# An antibody Fv against a DUF4258 domain-containing protein

The target is a DUF4258 domain-containing protein from a Chloroflexota bacterium.

Target sequence: MELDYSDHALFRMRRRLISAESVEAVVDAPGLRVPDRNDPTIERFFGRYSLDDDRVLRVAVNTTASPWRIVTVFFDHRMRGRL

Starting Fv, numbered sequentially along each chain: VH: QVQLVQSGAEVKKPGSSVKVSCKASGGTFSNYLFGWVRQAPGQGLEWVGSVLLIIGSANYARKFQGRVTITADKSSNIAYMELTSLRFEDTAVYYCARWDFPDSDEEEDEDEEEKVVWGQGTTVTVSS VL: QSALTQPPSASGSPGQSVTISCTGTYNKKNLLNIYSWYQQHAGKVPKLMIFEEFKRPSGVPDRFSGSKSGNTASLTVSGLQAEDEADYYCSSFDLKHFEWVFGGGTKLTVL

Every structure and binding effect described here is predicted by computation rather than measured.

## CDR-L1 and CDR-L3 beside target R14

The first mutant, VL I34F in CDR-L1, underperforms the starting design in silico. The isoleucine lies against target R14, in a helix, whereas the phenylalanine mutant cannot be placed reliably on the target. The ring may be too bulky for this site. The starting design remains the baseline, the best design so far.

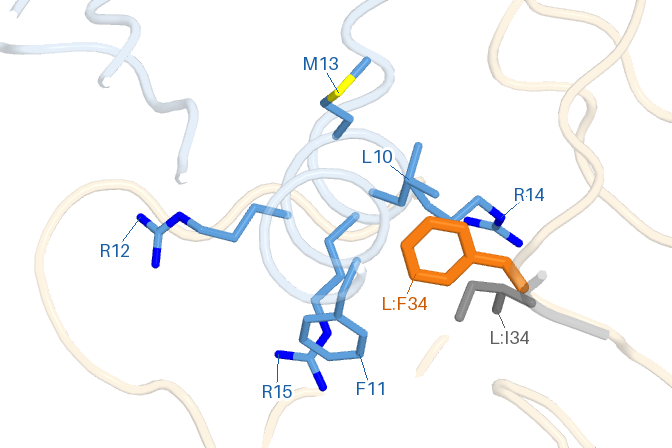
VL I34F is overlaid on the baseline pose near target L10 to R15, with the old side chain gray, the new one orange and target residues blue. Throughout, dashed lines are the polar contacts of just the one model drawn; the description keeps to bonds found in a majority of the models.

With VL F93E in CDR-L3, predicted affinity decreases sharply. The phenylalanine rests on target R14 and L17, and the mutant's binding position is uncertain. Although glutamate could in principle pair with an arginine, this site probably needs a nonpolar surface to cover the leucine and the arginine's aliphatic stem.

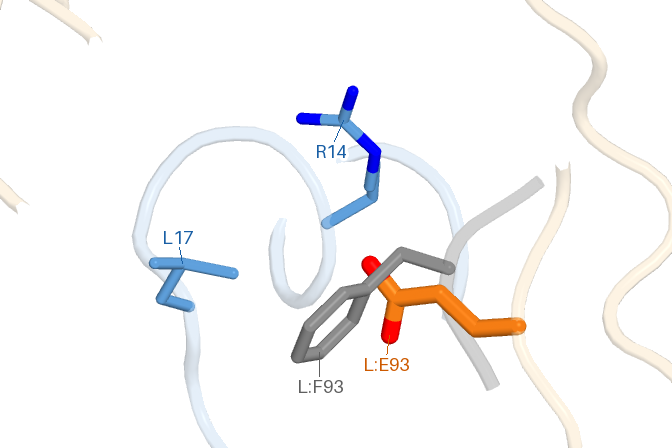
VL F93E is overlaid on the baseline pose beside target R14 and L17.

## The loops facing target Y5 to A20

Combining VH F101V and E108D in CDR-H3 gives a far better predicted binder. VH F101 contacts target L17, while the smaller valine meets both R16 and L17. VH E108 has no persistent partner, and the aspartate grazes target R12. A compact side chain may let the loop settle closer, but the gain cannot be assigned to either mutation alone. Both enter the baseline.

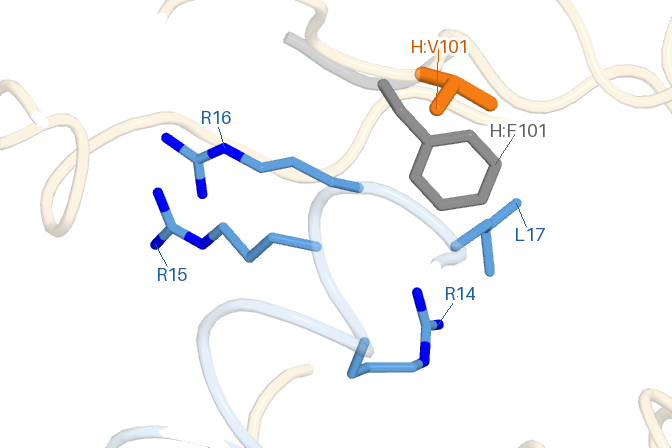
VH F101V is shown with target R14, R15, R16 and L17.

When VL N33D and L95Q are introduced together, computed binding goes down steeply. In the baseline, VL N33 hydrogen-bonds to target D7 and touches L10, while VL L95 lies on target M13 and R14 and forms a main-chain hydrogen bond with A20. The mutant yields no dependable complex. Repulsion from target D7 and loss of hydrophobic packing are both plausible causes.

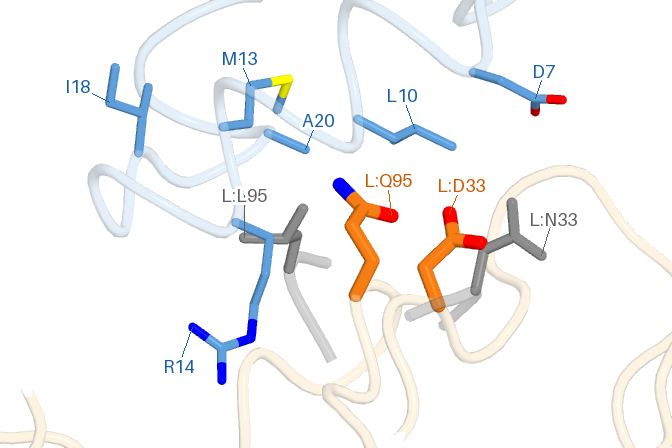
VL L95Q and N33D are overlaid on the baseline pose with target D7, L10, M13, R14, I18 and A20.

The mutant carrying VH D108T and VL L31I shows weaker predicted binding. The threonine gives up the aspartate's marginal contact with target R12. In CDR-L1, the leucine reaches target Y5 and L10, but the isoleucine reaches only L10. Either the missing charge or the altered branching could be responsible.

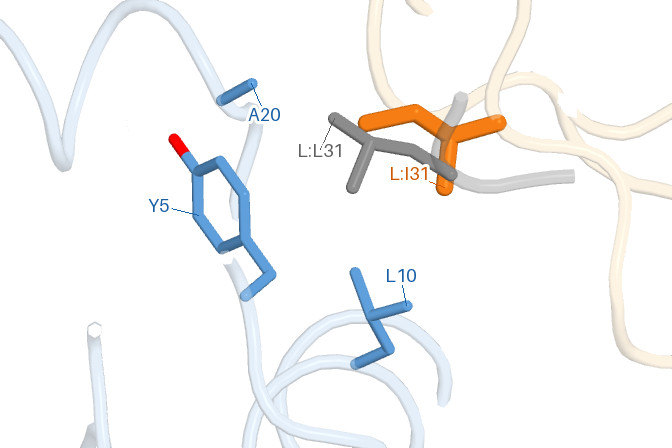
VL L31I is shown with target Y5, L10 and A20.

Pairing VH L33M in CDR-H1 with VH V101S produces a much poorer predicted binder. Methionine only brushes target L17, on which the leucine sits firmly. Serine keeps the valine's contacts with target R16 and L17 and adds a hydrogen bond to the R16 backbone. Elsewhere, VH N31 also bonds to that backbone, VH W99 meets target L17 and VL I34 meets target L10, but VL F93 leaves L17. The new contacts apparently cannot make up for disturbed nonpolar packing around L17.

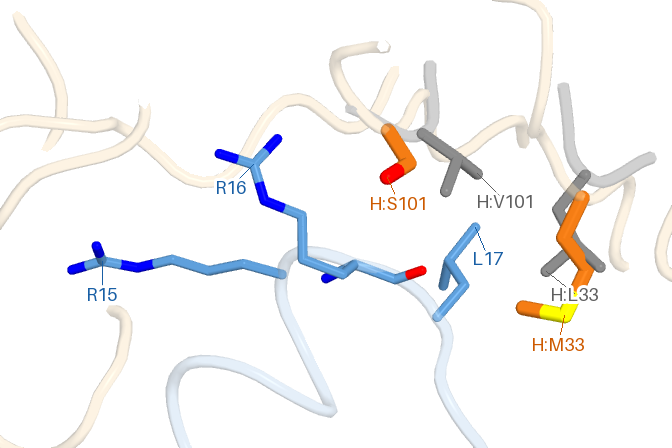
VH V101S and L33M are shown with target R15, R16 and L17.

For VH P102A in CDR-H3, predicted affinity decreases. Like the proline, the alanine lies against target R15, and it adds a main-chain hydrogen bond to that residue, while VL I34 gains contact with target L10. These contacts do not explain the decline, which may reflect the loss of proline's restraint on a long loop.

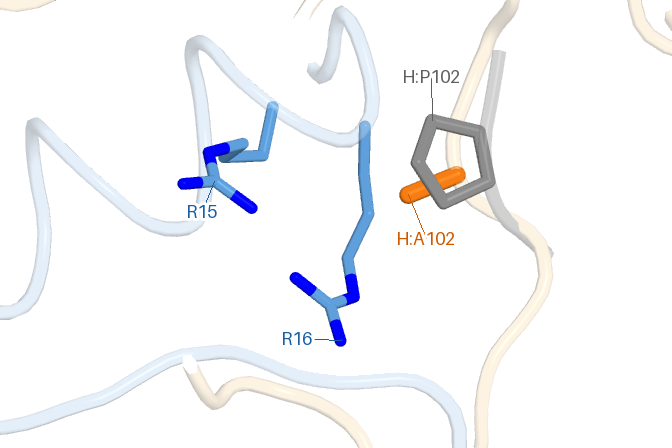
VH P102A is shown with target R15 and R16.

VL L95M underperforms the baseline by a wide margin in silico. Methionine preserves the packing on target M13 and R14 and the backbone bond with A20. New contacts even appear, between VH D105 and target F74, VH E107 and target R12, and VL I34 and target L10. The contacts thus offer no explanation. Since the glutamine-containing mutant also falls well short, leucine's branched shape may matter as well as its hydrophobicity.

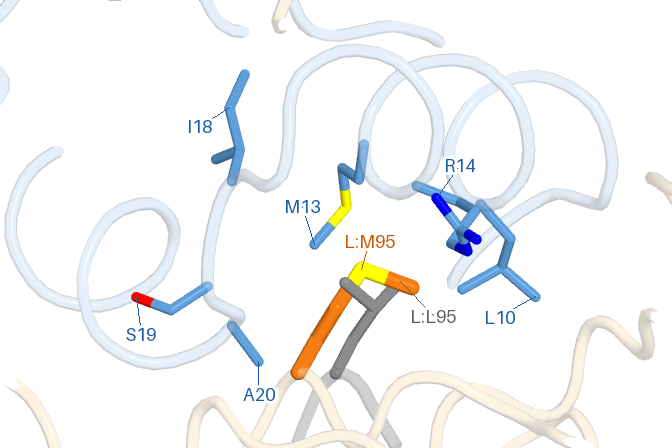
VL L95M is shown with target L10, M13, R14, I18, S19 and A20.

Predicted binding is also much weaker for VL F98T in CDR-L3. The phenylalanine covers target L17 and S19, and with threonine the model finds no convincing placement for the Fv. A small polar side chain probably leaves too much of this target loop uncovered.

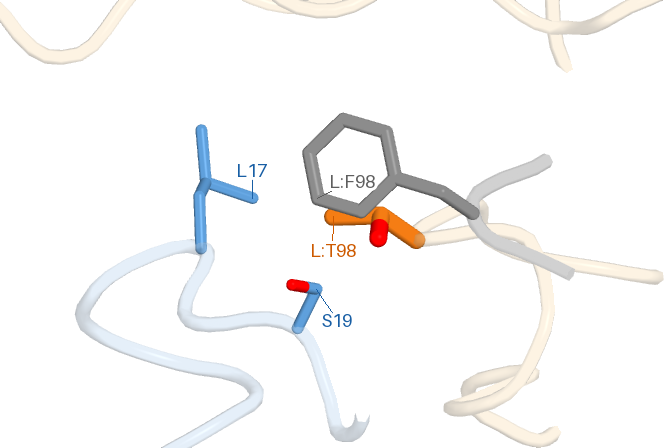
VL F98T is overlaid on the baseline pose beside target L17 and S19.

## Charged and polar surfaces around target R15, R55 and H77

With VH D103F and D105E in CDR-H3, computed binding goes down. VH D103 makes a backbone hydrogen bond to target H77, whereas the phenylalanine only skims target R55 and R80. VH D105 bonds through its backbone to target R16 and touches H77, while the glutamate lies on target F75 and H77 without that bond. The loss of these backbone bonds suggests a shifted loop, though either mutation could cause it.

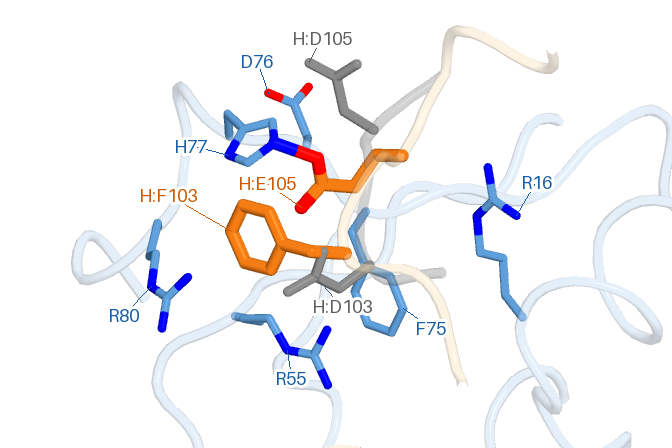
VH D105E and D103F are shown with target R16, R55, F75, D76, H77 and R80.

VH I55E in CDR-H2 is a poorer predicted binder than the baseline. The isoleucine loosely borders target Y49, S50, D52 and D53. Glutamate packs against Y49 and forms a salt bridge with target R55, but it also brings its negative charge close to D53. Repulsion and the cost of desolvating a carboxylate may outweigh the new ion pair.

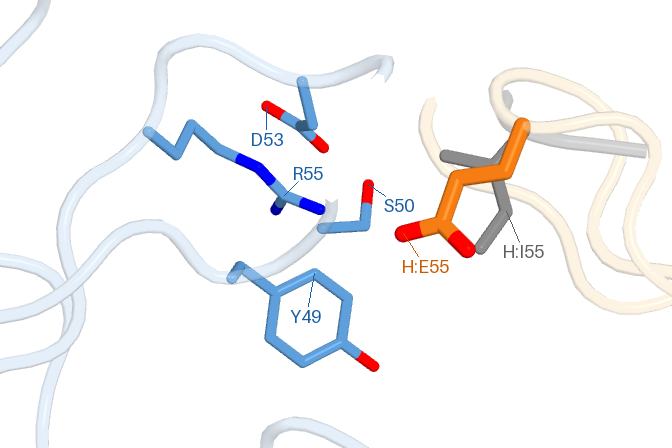
VH I55E is shown with target Y49, S50, D53 and R55.

After VL K55M in CDR-L2, predicted affinity decreases greatly. The lysine sits near the like charge of target R15, so removing it might seem helpful. Yet methionine finds no lasting target contact, and VL L95 loses its packing on target R14. The lysine may help organize the surrounding loops, although the contacts leave the size of the effect unexplained.

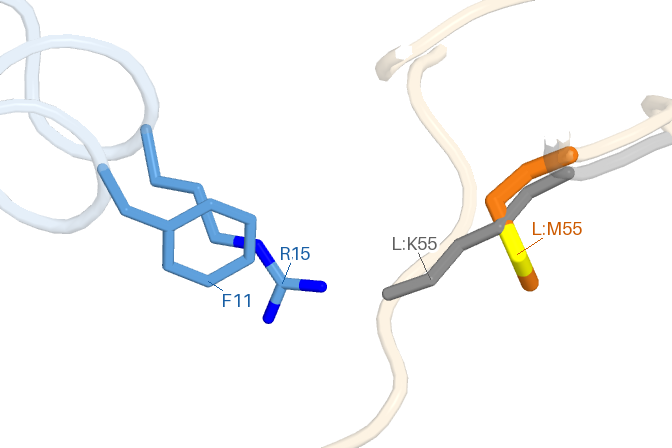
VL K55M is shown with target F11 and R15.

## The light-chain rim and the acidic stretch of CDR-H3

VL K96R in CDR-L3 outperforms the baseline in silico. The lysine makes only glancing contact with target A20, whereas arginine rests against it and forms a salt bridge with target E24. VH S104 also gains a hydrogen bond to target R16. The longer reach and broad guanidinium group probably suit this acidic helical site, and the mutation joins the baseline.

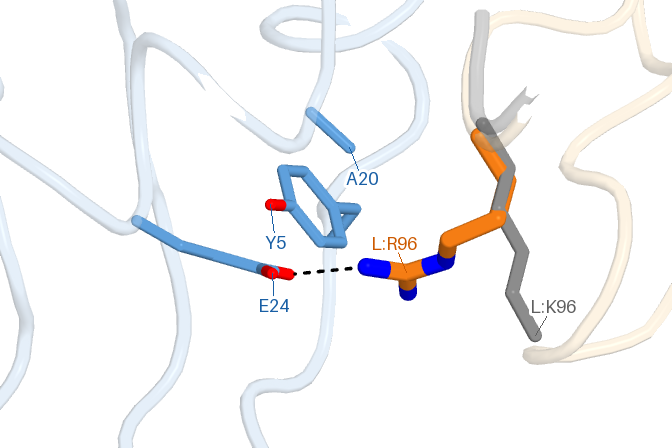
VL K96R is shown with target Y5, A20 and E24.

For the combination of VL K28Y and L95D, predicted binding is far weaker. In the baseline, VL K28 in CDR-L1 forms a salt bridge with target E2, and VL L95 engages target M13, R14 and A20. No reliable bound arrangement emerges for the mutant. Tyrosine cannot supply the ion pair, and aspartate is unlikely to reproduce leucine's fit, in keeping with the other mutants at VL 95, but their separate costs are unknown.

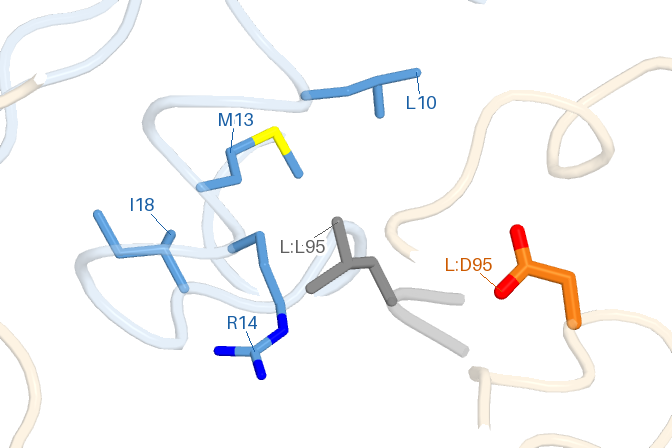
VL L95D is overlaid on the baseline pose with target L10, M13, R14 and I18.

VH E106S leaves computed binding essentially unchanged. Both glutamate and serine lie at the fringe of target R12 and R16. The hydrogen bond from VH S104 to target R16 and the salt bridge from VH D109 to target R15 disappear at little apparent cost, which suggests some tolerance in this stretch of CDR-H3. The baseline keeps its glutamate.

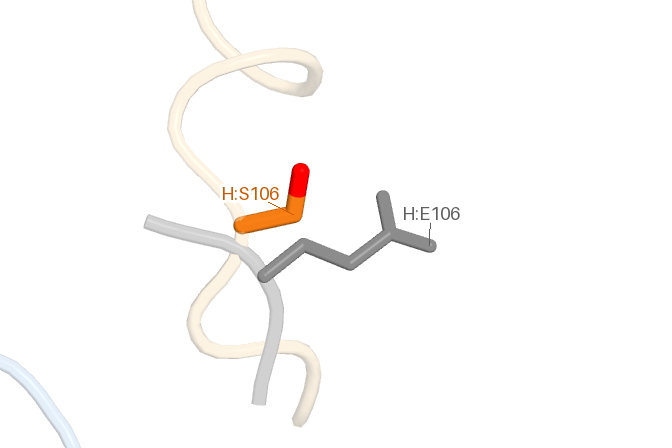
VH E106S is shown with no target residue near enough to be drawn.

The mutant with VH D105H and VL Y26V underperforms in silico. Histidine retains the aspartate's hydrogen bond and packing with target H77, while valine in CDR-L1 loses the tyrosine's contact with target L10. The VH S104 and D109 interactions again disappear, but the preceding mutant tolerates their loss. Reduced cover of L10 or the removal of a negative charge is therefore a likelier cause.

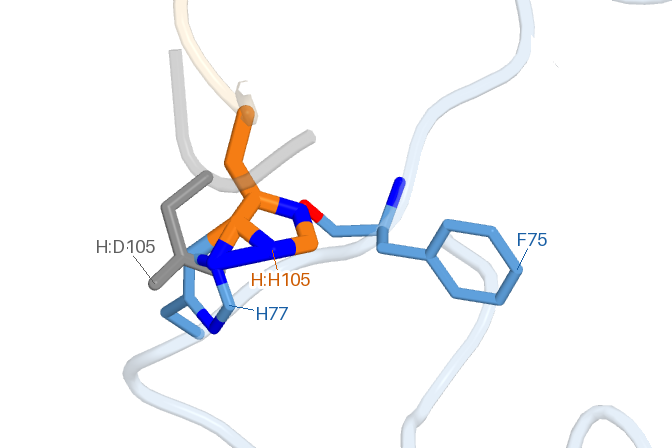
VH D105H is shown with target F75 and H77.

With VH E112Y in CDR-H3, predicted affinity increases. The glutamate scarcely reaches target R15, whereas the tyrosine packs against it, as an aromatic ring often does with arginine. VH P102 also comes to rest on R15, VH I55 meets target S50, and VH S104 adds a backbone bond to target R16. These gains appear to outweigh the loss of VH D105 packing on target H77 and of the VH D109 salt bridge with R15. The mutation is carried forward.

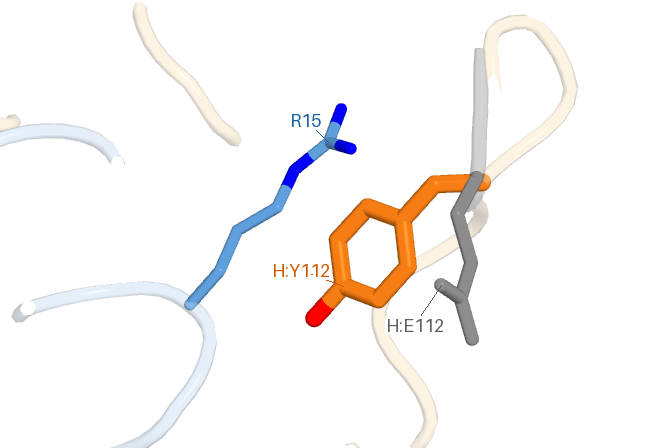
VH E112Y is shown with target R15.

## The interface as a whole

The best design carries VH F101V, E108D and E112Y together with VL K96R. It is a far better predicted binder than the starting Fv, and its interface is modelled with confidence.

Final sequence: VH: QVQLVQSGAEVKKPGSSVKVSCKASGGTFSNYLFGWVRQAPGQGLEWVGSVLLIIGSANYARKFQGRVTITADKSSNIAYMELTSLRFEDTAVYYCARWDVPDSDEEDDEDYEEKVVWGQGTTVTVSS VL: QSALTQPPSASGSPGQSVTISCTGTYNKKNLLNIYSWYQQHAGKVPKLMIFEEFKRPSGVPDRFSGSKSGNTASLTVSGLQAEDEADYYCSSFDLRHFEWVFGGGTKLTVL

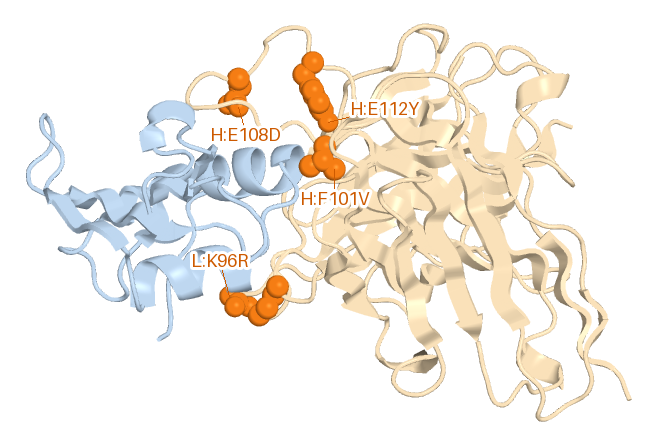
The final complex is shown with the target pale blue, the Fv pale orange and side chains that differ from the start as orange spheres.

The predictions favor close nonpolar packing along target L10 to L17, including its arginines. This means leucine at VL 95, isoleucine at VL 34 and phenylalanine at VL 93 and 98. In CDR-H3, they favor proline at VH 102 and tyrosine at VH 112 against target R15. Leucines at VH 33 and VL 31 and valine at VH 101 complete this surface, although their support comes only from paired mutations.

Around this core, the preferred design uses specifically placed charges. Arginine at VL 96 meets target E24 and lysine at VL 28 meets target E2. Acidic VH 103, 108 and 114 and VL 52 pair with target R55, R12 and R16, R14, and R15, respectively, though none of these acids is tested alone.

The predictions disfavor polar replacements in the core, extra bulk at VL 34, methionine at VL 55 or 95, and an acid at VH 55 beside target D53. An added hydrogen bond or salt bridge does not by itself make a better predicted binder, and the fit of the surrounding loops appears to matter as much.